User: The target is the endoribonuclease MazF from Macrococcus: MVEQGTIIKLDLNPTKGKEQAGYRPALVISNKDFNEFTNLVILCPISTTSNSFPLHINLEDNLFTKGKVLCQHPKTIDLNTREYKTIEKVSDEFLNKICTIVSACILPINQ
The starting antibody Fv is: VH: QVQLQQSGPELVRPGVSVKISCKGSGYTSNTDLLHWVKQSHAESLEWIGVILLDDGETNYNQKFKDKATMTVDISSSTAYLELARLTSEDSAIYYCARDDDDTLAAAYWGQGTLVTVSS VL: DIVMTQTPKFLLVSAGDKVTITCKASQSIDSRLTWYQQKPGQSPKLLIYYASDRYAGVPDRFTGSGYGTDFTFTISTVQAEDLAVYFCQQNYRIPLTFGGGTKVEIK

Modelled complex:
Amino acid sequence: MVEQGTIIKLDLNPTKGKEQAGYRPALVISNKDFNEFTNLVILCPISTTSNSFPLHINLEDNLFTKGKVLCQHPKTIDLNTREYKTIEKVSDEFLNKICTIVSACILPINQ
Amino acid sequence: QVQLQQSGPELVRPGVSVKISCKGSGYTSNTDLLHWVKQSHAESLEWIGVILLDDGETNYNQKFKDKATMTVDISSSTAYLELARLTSEDSAIYYCARDDDDTLAAAYWGQGTLVTVSS
Amino acid sequence: DIVMTQTPKFLLVSAGDKVTITCKASQSIDSRLTWYQQKPGQSPKLLIYYASDRYAGVPDRFTGSGYGTDFTFTISTVQAEDLAVYFCQQNYRIPLTFGGGTKVEIK
Repeated sequence: MVEQGTIIKLDLNPTKGKEQAGYRPALVISNKDFNEFTNLVILCPISTTSNSFPLHINLEDNLFTKGKVLCQHPKTIDLNTREYKTIEKVSDEFLNKICTIVSACILPINQ
Repeated sequence: QVQLQQSGPELVRPGVSVKISCKGSGYTSNTDLLHWVKQSHAESLEWIGVILLDDGETNYNQKFKDKATMTVDISSSTAYLELARLTSEDSAIYYCARDDDDTLAAAYWGQGTLVTVSS
Repeated sequence: DIVMTQTPKFLLVSAGDKVTITCKASQSIDSRLTWYQQKPGQSPKLLIYYASDRYAGVPDRFTGSGYGTDFTFTISTVQAEDLAVYFCQQNYRIPLTFGGGTKVEIK
């Protein structure tokens, strides 16, 4: 079972045609309870794009994986129907940062 | 049931290169990472680096960057470690090891390859 | 690089004794700490991952604990077959690094 905070490689739906036909990295952000209850995961893609955007968060230094987490692009995936590879786990601090940013995109605006 | 089989022992002279192989079988794991580890003596383990078996992407310990070259034959899932310009300090047992995706820690180890550099 | 300081370097114990080994990281590694056992003439064997989780088939007498920088590995009642060198390893950042090992001998 893939845990929250794991970077995996998988073929995310080819949204750009033939730009990348193979695996792309993604960060699993959904928690254990969601994953077990639904048999799904929620993940954010990781990209090496050079554009600057507030929701593109650089990965930590000295990981195997390089790039930025695309916090505006969470996706729900059934890993039981996909080919994927597990790579590594990010730090607890980084995971909390990403989850906070993604949650801020959906929580109601404070009054 | 995962098995990693390494090539046999090497006895070489200083200054030459050696190439060690590691071939895996029996996988049901979703991990692609293969590590190389040097054991100079019973209480000294050093991580050389990791290679991804699907595309050959590598990450080296900088200490070994100019000594070691990791490659993979993707079609056979066979990994190679080449050690260049050998000295007596390179005499060691070299292990390949693979992660289990449930642990993200090296659960499967080859039997080790003894490299002896004699003057 | 993250330095893993493992103590003690050597233990001579009797069967049935409790063995305690500590591993200290030079910076926080969360729970990304692995324990290996290496018996004479064998490859390392995974015992504990994520600081405290036993790998499949590992007996209950082997336990691990810790978070951050200070980690402990325990053999509750050591058996003659536990004669080995034990290593900690951090799996948190490149380069991955090992502790200096603890040789456990049974009298």
Where does it sit?

Model: On the target's strand residues Lys9 and Lys85 to Lys89, the loop from Glu60 to Phe64, and Ser91 and Asp92. Numbering runs sequentially along each chain, not by an antibody scheme. All structures and binding effects here are computed predictions, not laboratory measurements.

User: With the start as the reference, what do heavy-chain Asn30→Ile, Asp55→Trp and Glu57→Gln do?

Model: Asn30 hydrogen-bonds to target Tyr84 and Thr86, while Asp55 and Glu57 form salt bridges with target Lys9. The design scores far below the reference and has no reliable placement. Removing the acids beside Lys9 is a plausible cause.

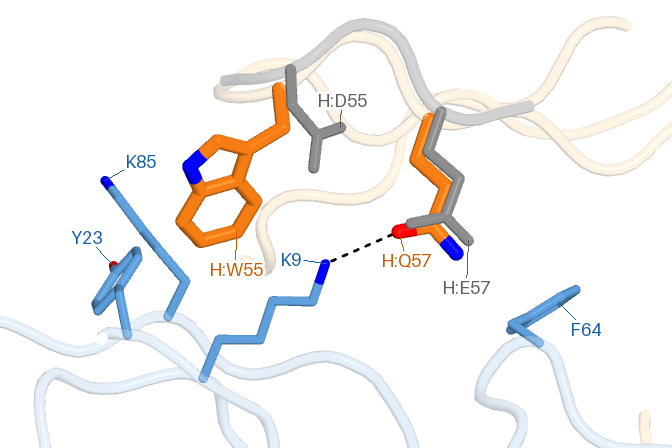
Heavy-chain Asp55→Trp and Glu57→Gln near target Lys9 and Phe64, with old side chains gray, new ones orange and target residues blue. Dashes in these pictures mark polar contacts in a single prediction; the text goes by what most predictions agree on, which may be fewer bonds.

User: And heavy-chain His35→Ser with light-chain Tyr50→Asn?

Model: His35 grazes target Phe64, and Tyr50 brushes target Glu3 and Lys89. The design scores about level with the reference, which stays. Neither replacement holds a lasting contact, suggesting those touches contribute little.

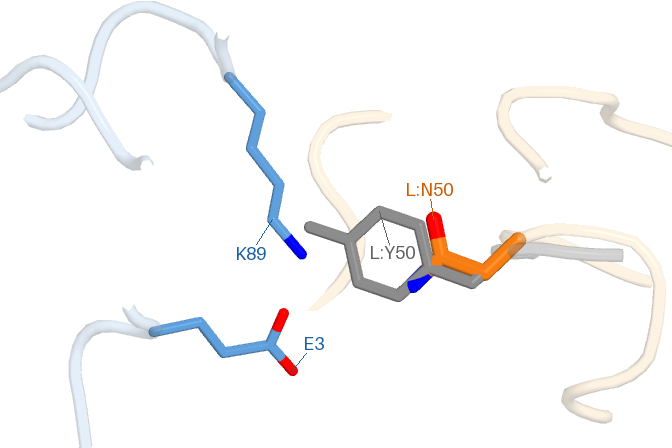
Light-chain Tyr50→Asn near target Glu3 and Lys89.

User: What about heavy-chain Thr31→Asn and Leu52→Asp, plus light-chain Tyr92→Phe?

Model: Thr31 lightly touches target Thr86, Leu52 skims target Lys9 and Ile87, and Tyr92 rests on target Ser91. This design outperforms the reference in silico and replaces it. Asn31 hydrogen-bonds to Thr86, Asp52 pairs with Lys9, and Phe92 still rests on Ser91. Heavy-chain Asp32 gains a salt bridge to target Lys85, though heavy-chain Asn30 loses its Tyr84 bond. Turning faint touches into polar pairings probably helps, but no mutation is isolated.

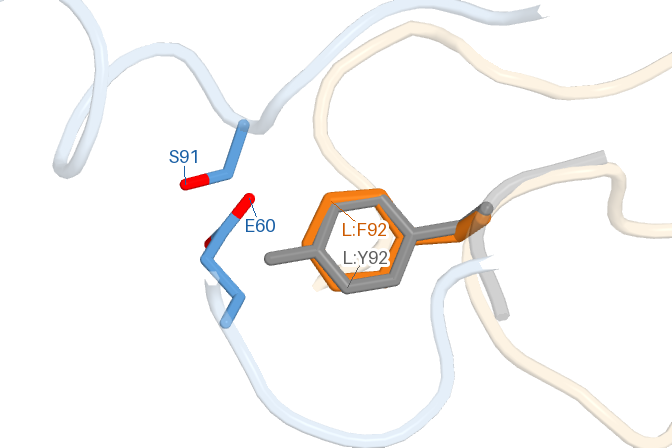
Light-chain Tyr92→Phe near target Glu60 and Ser91.

User: How do heavy-chain Leu33→Phe, Asp55→Glu and Asn59→Gly fare?

Model: Leu33 lies against target Phe64 and Ile87, Asp55 pairs with target Lys9, and Asn59 leans on Phe64. The result scores below the reference. Phe33 and Glu55 keep those partners, but Gly59 hardly reaches Phe64, and heavy-chain Trp47 loses it. Rearranged packing around that ring may be the cost.

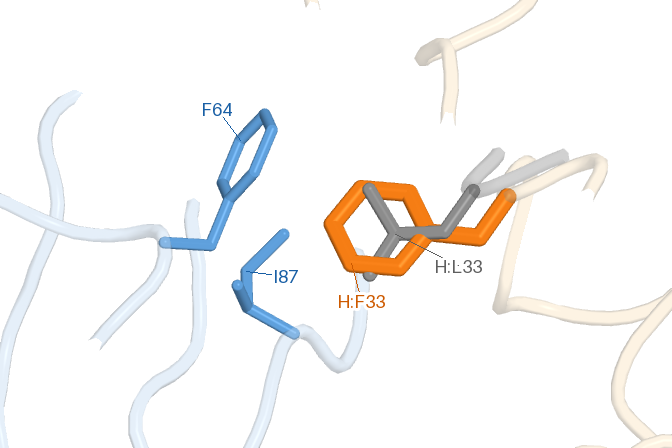
Heavy-chain Leu33→Phe beside target Phe64 and Ile87.

User: Heavy-chain Asp101→Glu with light-chain Ile94→Leu?

Model: Asp101 rests on target Thr86. Ile94 lies along target Asn62, Leu63 and Phe64, with a backbone hydrogen bond to Asn62. Scoring above the reference, this design takes its place. Glu101 makes a backbone hydrogen bond with Thr86, and Leu94 keeps the old contacts. In the heavy chain, Asp54 now pairs with target Lys9, and Asp52 and Glu57 meet Phe64 as Trp47 leaves it. The pair may settle the loops into a closer fit.

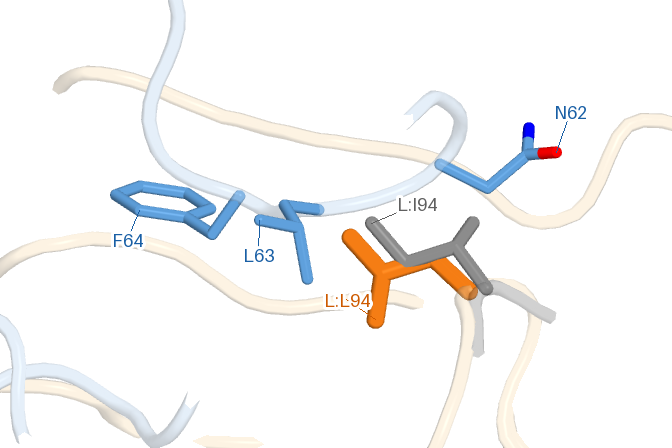
Light-chain Ile94→Leu against target Asn62, Leu63 and Phe64.

User: What happens with heavy-chain Asp55→Glu and light-chain Asp30→Tyr?

Model: Asp55 pairs with target Lys9. Asp30 hydrogen-bonds to the backbone of target Asp92, despite their like charges. In silico, the design underperforms the reference by a wide margin. Tyr30 covers target Ser91 to Glu93 and hydrogen-bonds to Glu93, but Glu55 only grazes Lys9. The lost salt bridge and backbone bond may outweigh the added surface.

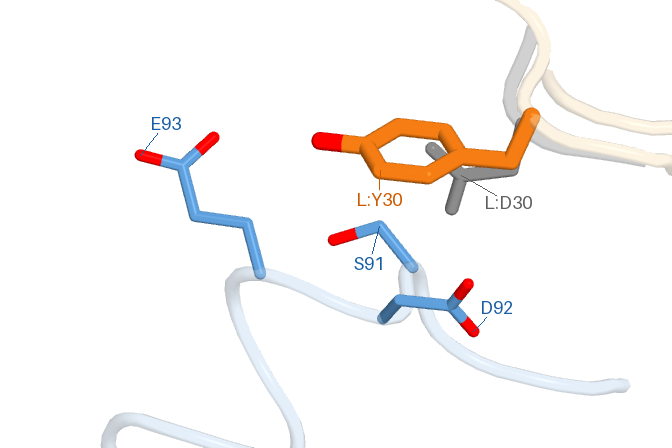
Light-chain Asp30→Tyr beside target Ser91, Asp92 and Glu93.

User: Take heavy-chain Asp54→Asn with light-chain Tyr50→Leu, Phe92→Ile and Leu94→Phe.

Model: On the target, Asp54 pairs with Lys9, Tyr50 brushes Glu3 and Lys89, Phe92 rests on Ser91, and Leu94 lines Asn62 to Phe64. The combination scores far below the reference. Ile92 and Phe94 keep their partners, while Asn54 and Leu50 have no stable ones. Light-chain Arg93 also loses its packing on target Glu60 and its bond to target Asp61. Both the missing charge and a bulkier residue 94 could contribute.

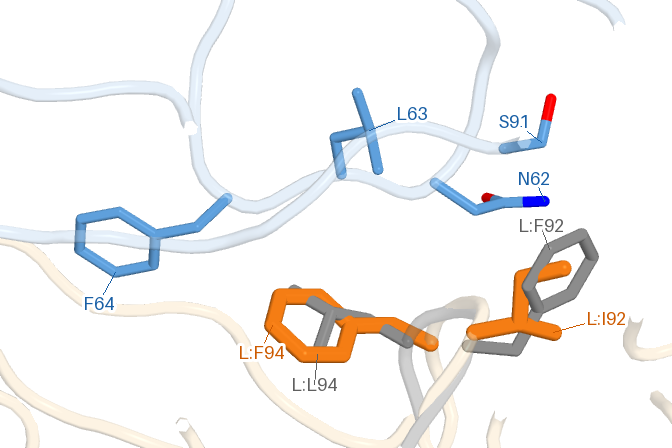
Light-chain Leu94→Phe and Phe92→Ile near target Asn62, Leu63, Phe64 and Ser91.

User: And heavy-chain Asn31→Ser with light-chain Arg93→Pro?

Model: Asn31 hydrogen-bonds to target Thr86. Arg93 forms a salt bridge with target Glu60, bonds to the Asp61 backbone and touches Asn62. This one lands far below the reference. Ser31 scarcely reaches Thr86, heavy-chain Glu101 loses its bond there, and Pro93 retains only Asn62. Polar anchors on both chains go, which likely explains the drop.

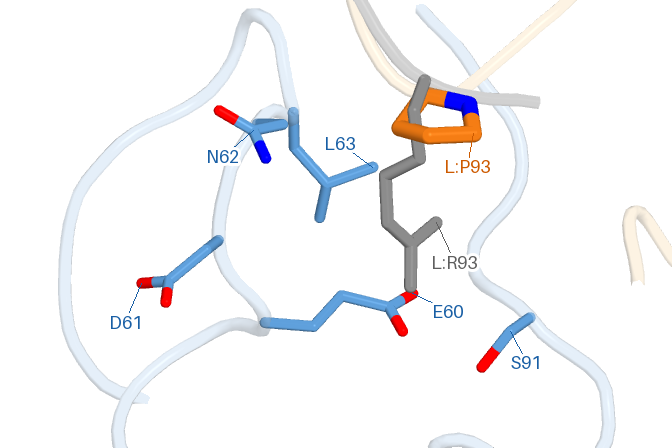
Light-chain Arg93→Pro near target Glu60, Asp61 and Asn62.

User: What of heavy-chain Leu33→Ile with light-chain Phe92→Ile and Leu94→Met?

Model: Leu33 contacts target Phe64 and Ile87, Phe92 target Ser91, and Leu94 target Asn62 to Phe64. The design underperforms the reference in silico. Both isoleucines keep their partners. Met94 keeps the backbone bond but packs only against Phe64, and heavy-chain Glu101 loses its bond to target Thr86. Methionine may fill this loop less well than leucine.

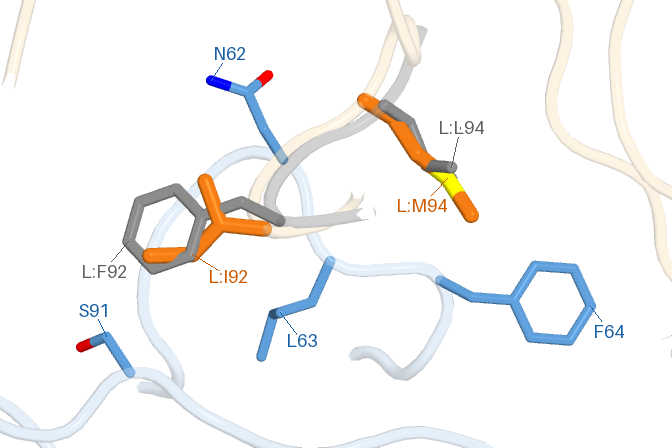
Light-chain Leu94→Met and Phe92→Ile near target Asn62, Leu63, Phe64 and Ser91.

User: Heavy-chain Asn31→Ser and Glu101→Asp?

Model: Both existing residues hydrogen-bond with target Thr86. Their replacement scores below the reference. Ser31 grazes Thr86, Asp101 merely rests on it, and light-chain Arg32 loses a bond to the backbone of target Lys89. The shorter side chains seem to loosen the hold on this strand.

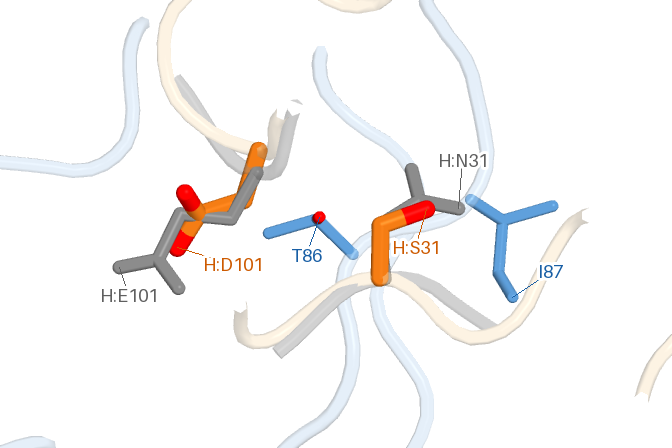
Heavy-chain Asn31→Ser and Glu101→Asp near target Thr86 and Ile87.

User: How about heavy-chain Asp52→Leu and Asp55→Phe, with light-chain Arg93→Lys and Leu94→Arg?

Model: The aspartates pair with target Lys9, Asp52 also touches target Phe64, and Arg93 and Leu94 hold the target's Glu60 to Phe64 loop. The design scores far below the reference, and its position on the target is uncertain. Stripping acids from Lys9 and putting a charge against nonpolar Leu63 and Phe64 are both plausible causes.

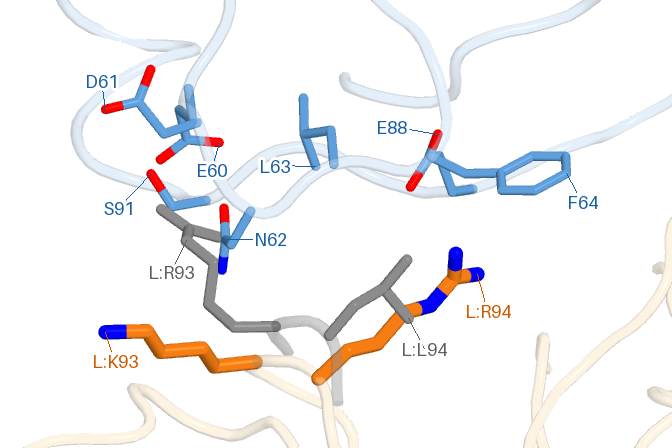
Light-chain Leu94→Arg and Arg93→Lys beside target Glu60 to Phe64.

User: And heavy-chain Asp52→Glu with Asp55→Glu?

Model: Again, both pair with target Lys9, and Asp52 touches target Phe64. The design scores on a par with the reference, which is kept. The glutamates preserve these contacts, so extra length seems tolerable when the salt bridges survive. Glu55 alone is therefore unlikely to explain the earlier drops.

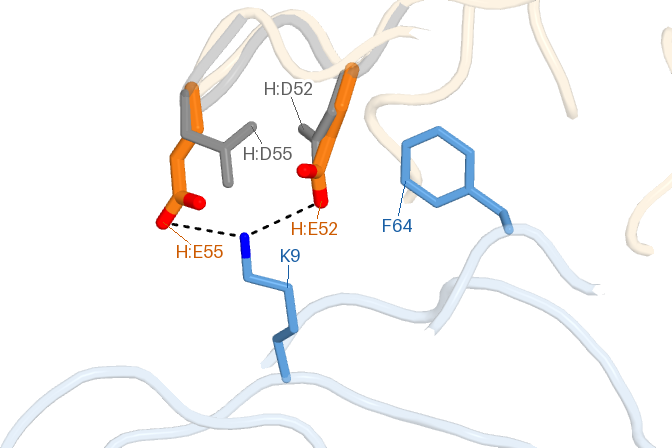
Heavy-chain Asp52→Glu and Asp55→Glu near target Lys9 and Phe64.

User: What do heavy-chain Asp32→Pro and Asp102→Lys do with light-chain Ser31→Asp and Leu96→His?

Model: Asp32 forms a salt bridge with target Lys85; the others have no consistent target contact. The design outperforms the reference in silico and becomes the new one. Pro32 lies against target Ile87, while the other replacements stay out of steady contact. In the heavy chain, Asp54 switches from target Lys9 to Lys85, Asn30 bonds to the target Tyr84 backbone, and Asn31 keeps only backbone partners. Proline may stiffen the loop while Asp54 takes over the salt bridge, but the credit cannot be divided.

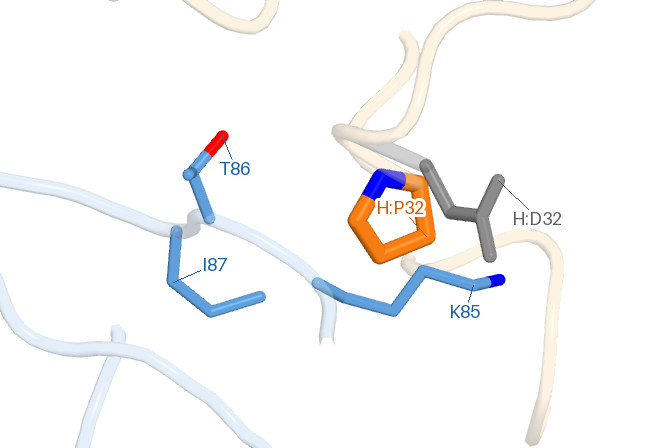
Heavy-chain Asp32→Pro beside target Lys85, Thr86 and Ile87.

User: Heavy-chain Ser29→Phe with Glu101→Asp?

Model: Ser29 has no regular partner, and Glu101 has its backbone bond with target Thr86. The score is about even, so the reference stands. Phe29 brushes target Lys85, Asp101 rests on Thr86 without the bond, and heavy-chain Asn30 loses its bond to target Tyr84. The contacts do not explain why these losses cost so little.

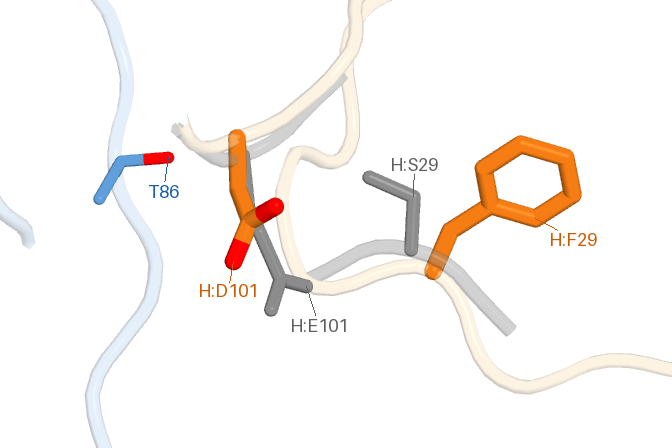
Heavy-chain Glu101→Asp and Ser29→Phe, shown with target Thr86.

User: And heavy-chain Leu33→Ile with light-chain Leu94→Ala?

Model: Both leucines touch target Phe64, and Leu94 also lines target Asn62 and Leu63. The design falls far below the reference. Ile33 keeps Phe64, and Ala94 keeps Asn62 and the backbone bond, but loses Leu63 and Phe64. Alanine is probably too small to cover this nonpolar patch, though Ile33 may share the cost.

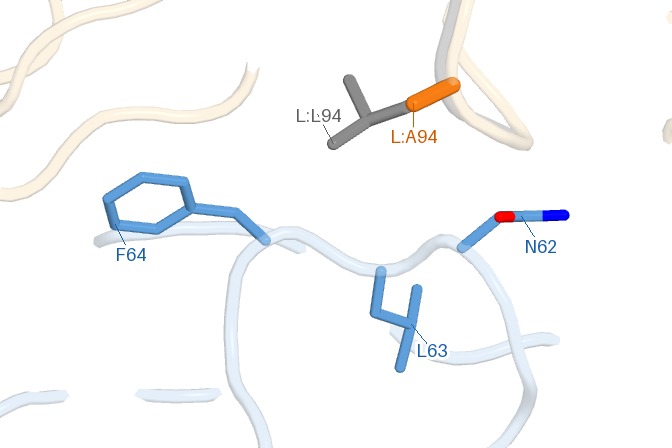
Light-chain Leu94→Ala near target Asn62, Leu63 and Phe64.

User: Which design is best overall?

Model: The one that introduces heavy-chain Pro32, which scores far above the start and has a confidently predicted interface: VH: QVQLQQSGPELVRPGVSVKISCKGSGYTSNNPLLHWVKQSHAESLEWIGVIDLDDGETNYNQKFKDKATMTVDISSSTAYLELARLTSEDSAIYYCARDDEKTLAAAYWGQGTLVTVSS VL: DIVMTQTPKFLLVSAGDKVTITCKASQSIDDRLTWYQQKPGQSPKLLIYYASDRYAGVPDRFTGSGYGTDFTFTISTVQAEDLAVYFCQQNFRLPHTFGGGTKVEIK
It carries heavy-chain Thr31→Asn, Asp32→Pro, Leu52→Asp, Asp101→Glu and Asp102→Lys, and light-chain Ser31→Asp, Tyr92→Phe, Ile94→Leu and Leu96→His.

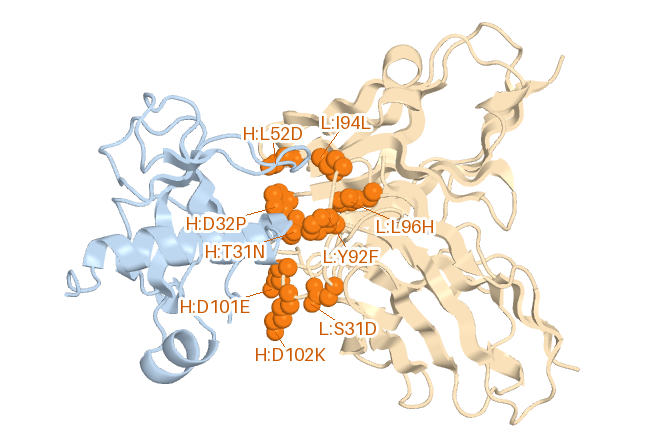
The whole final complex, with the target pale blue, the binder pale orange and side chains that differ from the start as orange spheres.

User: So what does this target want from a binder?

Model: The predictions favor acids at heavy-chain 52 and 55 for target Lys9, and at heavy-chain 54 for target Lys85. Along the target's Tyr84 to Ile87 stretch, they favor hydrogen bonding from heavy-chain Asn30 and Asn31, with Pro32 against Ile87; Glu101 is less clearly needed. Target Phe64 suits nonpolar cover from heavy-chain Leu33 and Val50 and light-chain Leu94. Light-chain Arg93 complements target Glu60, while light-chain Phe92 meets target Ser91 and light-chain Asp30, Arg32 and Tyr67 meet target Asp92.

Since mutations come in groups, the cautions are inferences: avoid uncharged replacements for the acids facing Lys9, serine at heavy-chain 31, proline at light-chain 93, and a tiny, aromatic or charged residue at light-chain 94.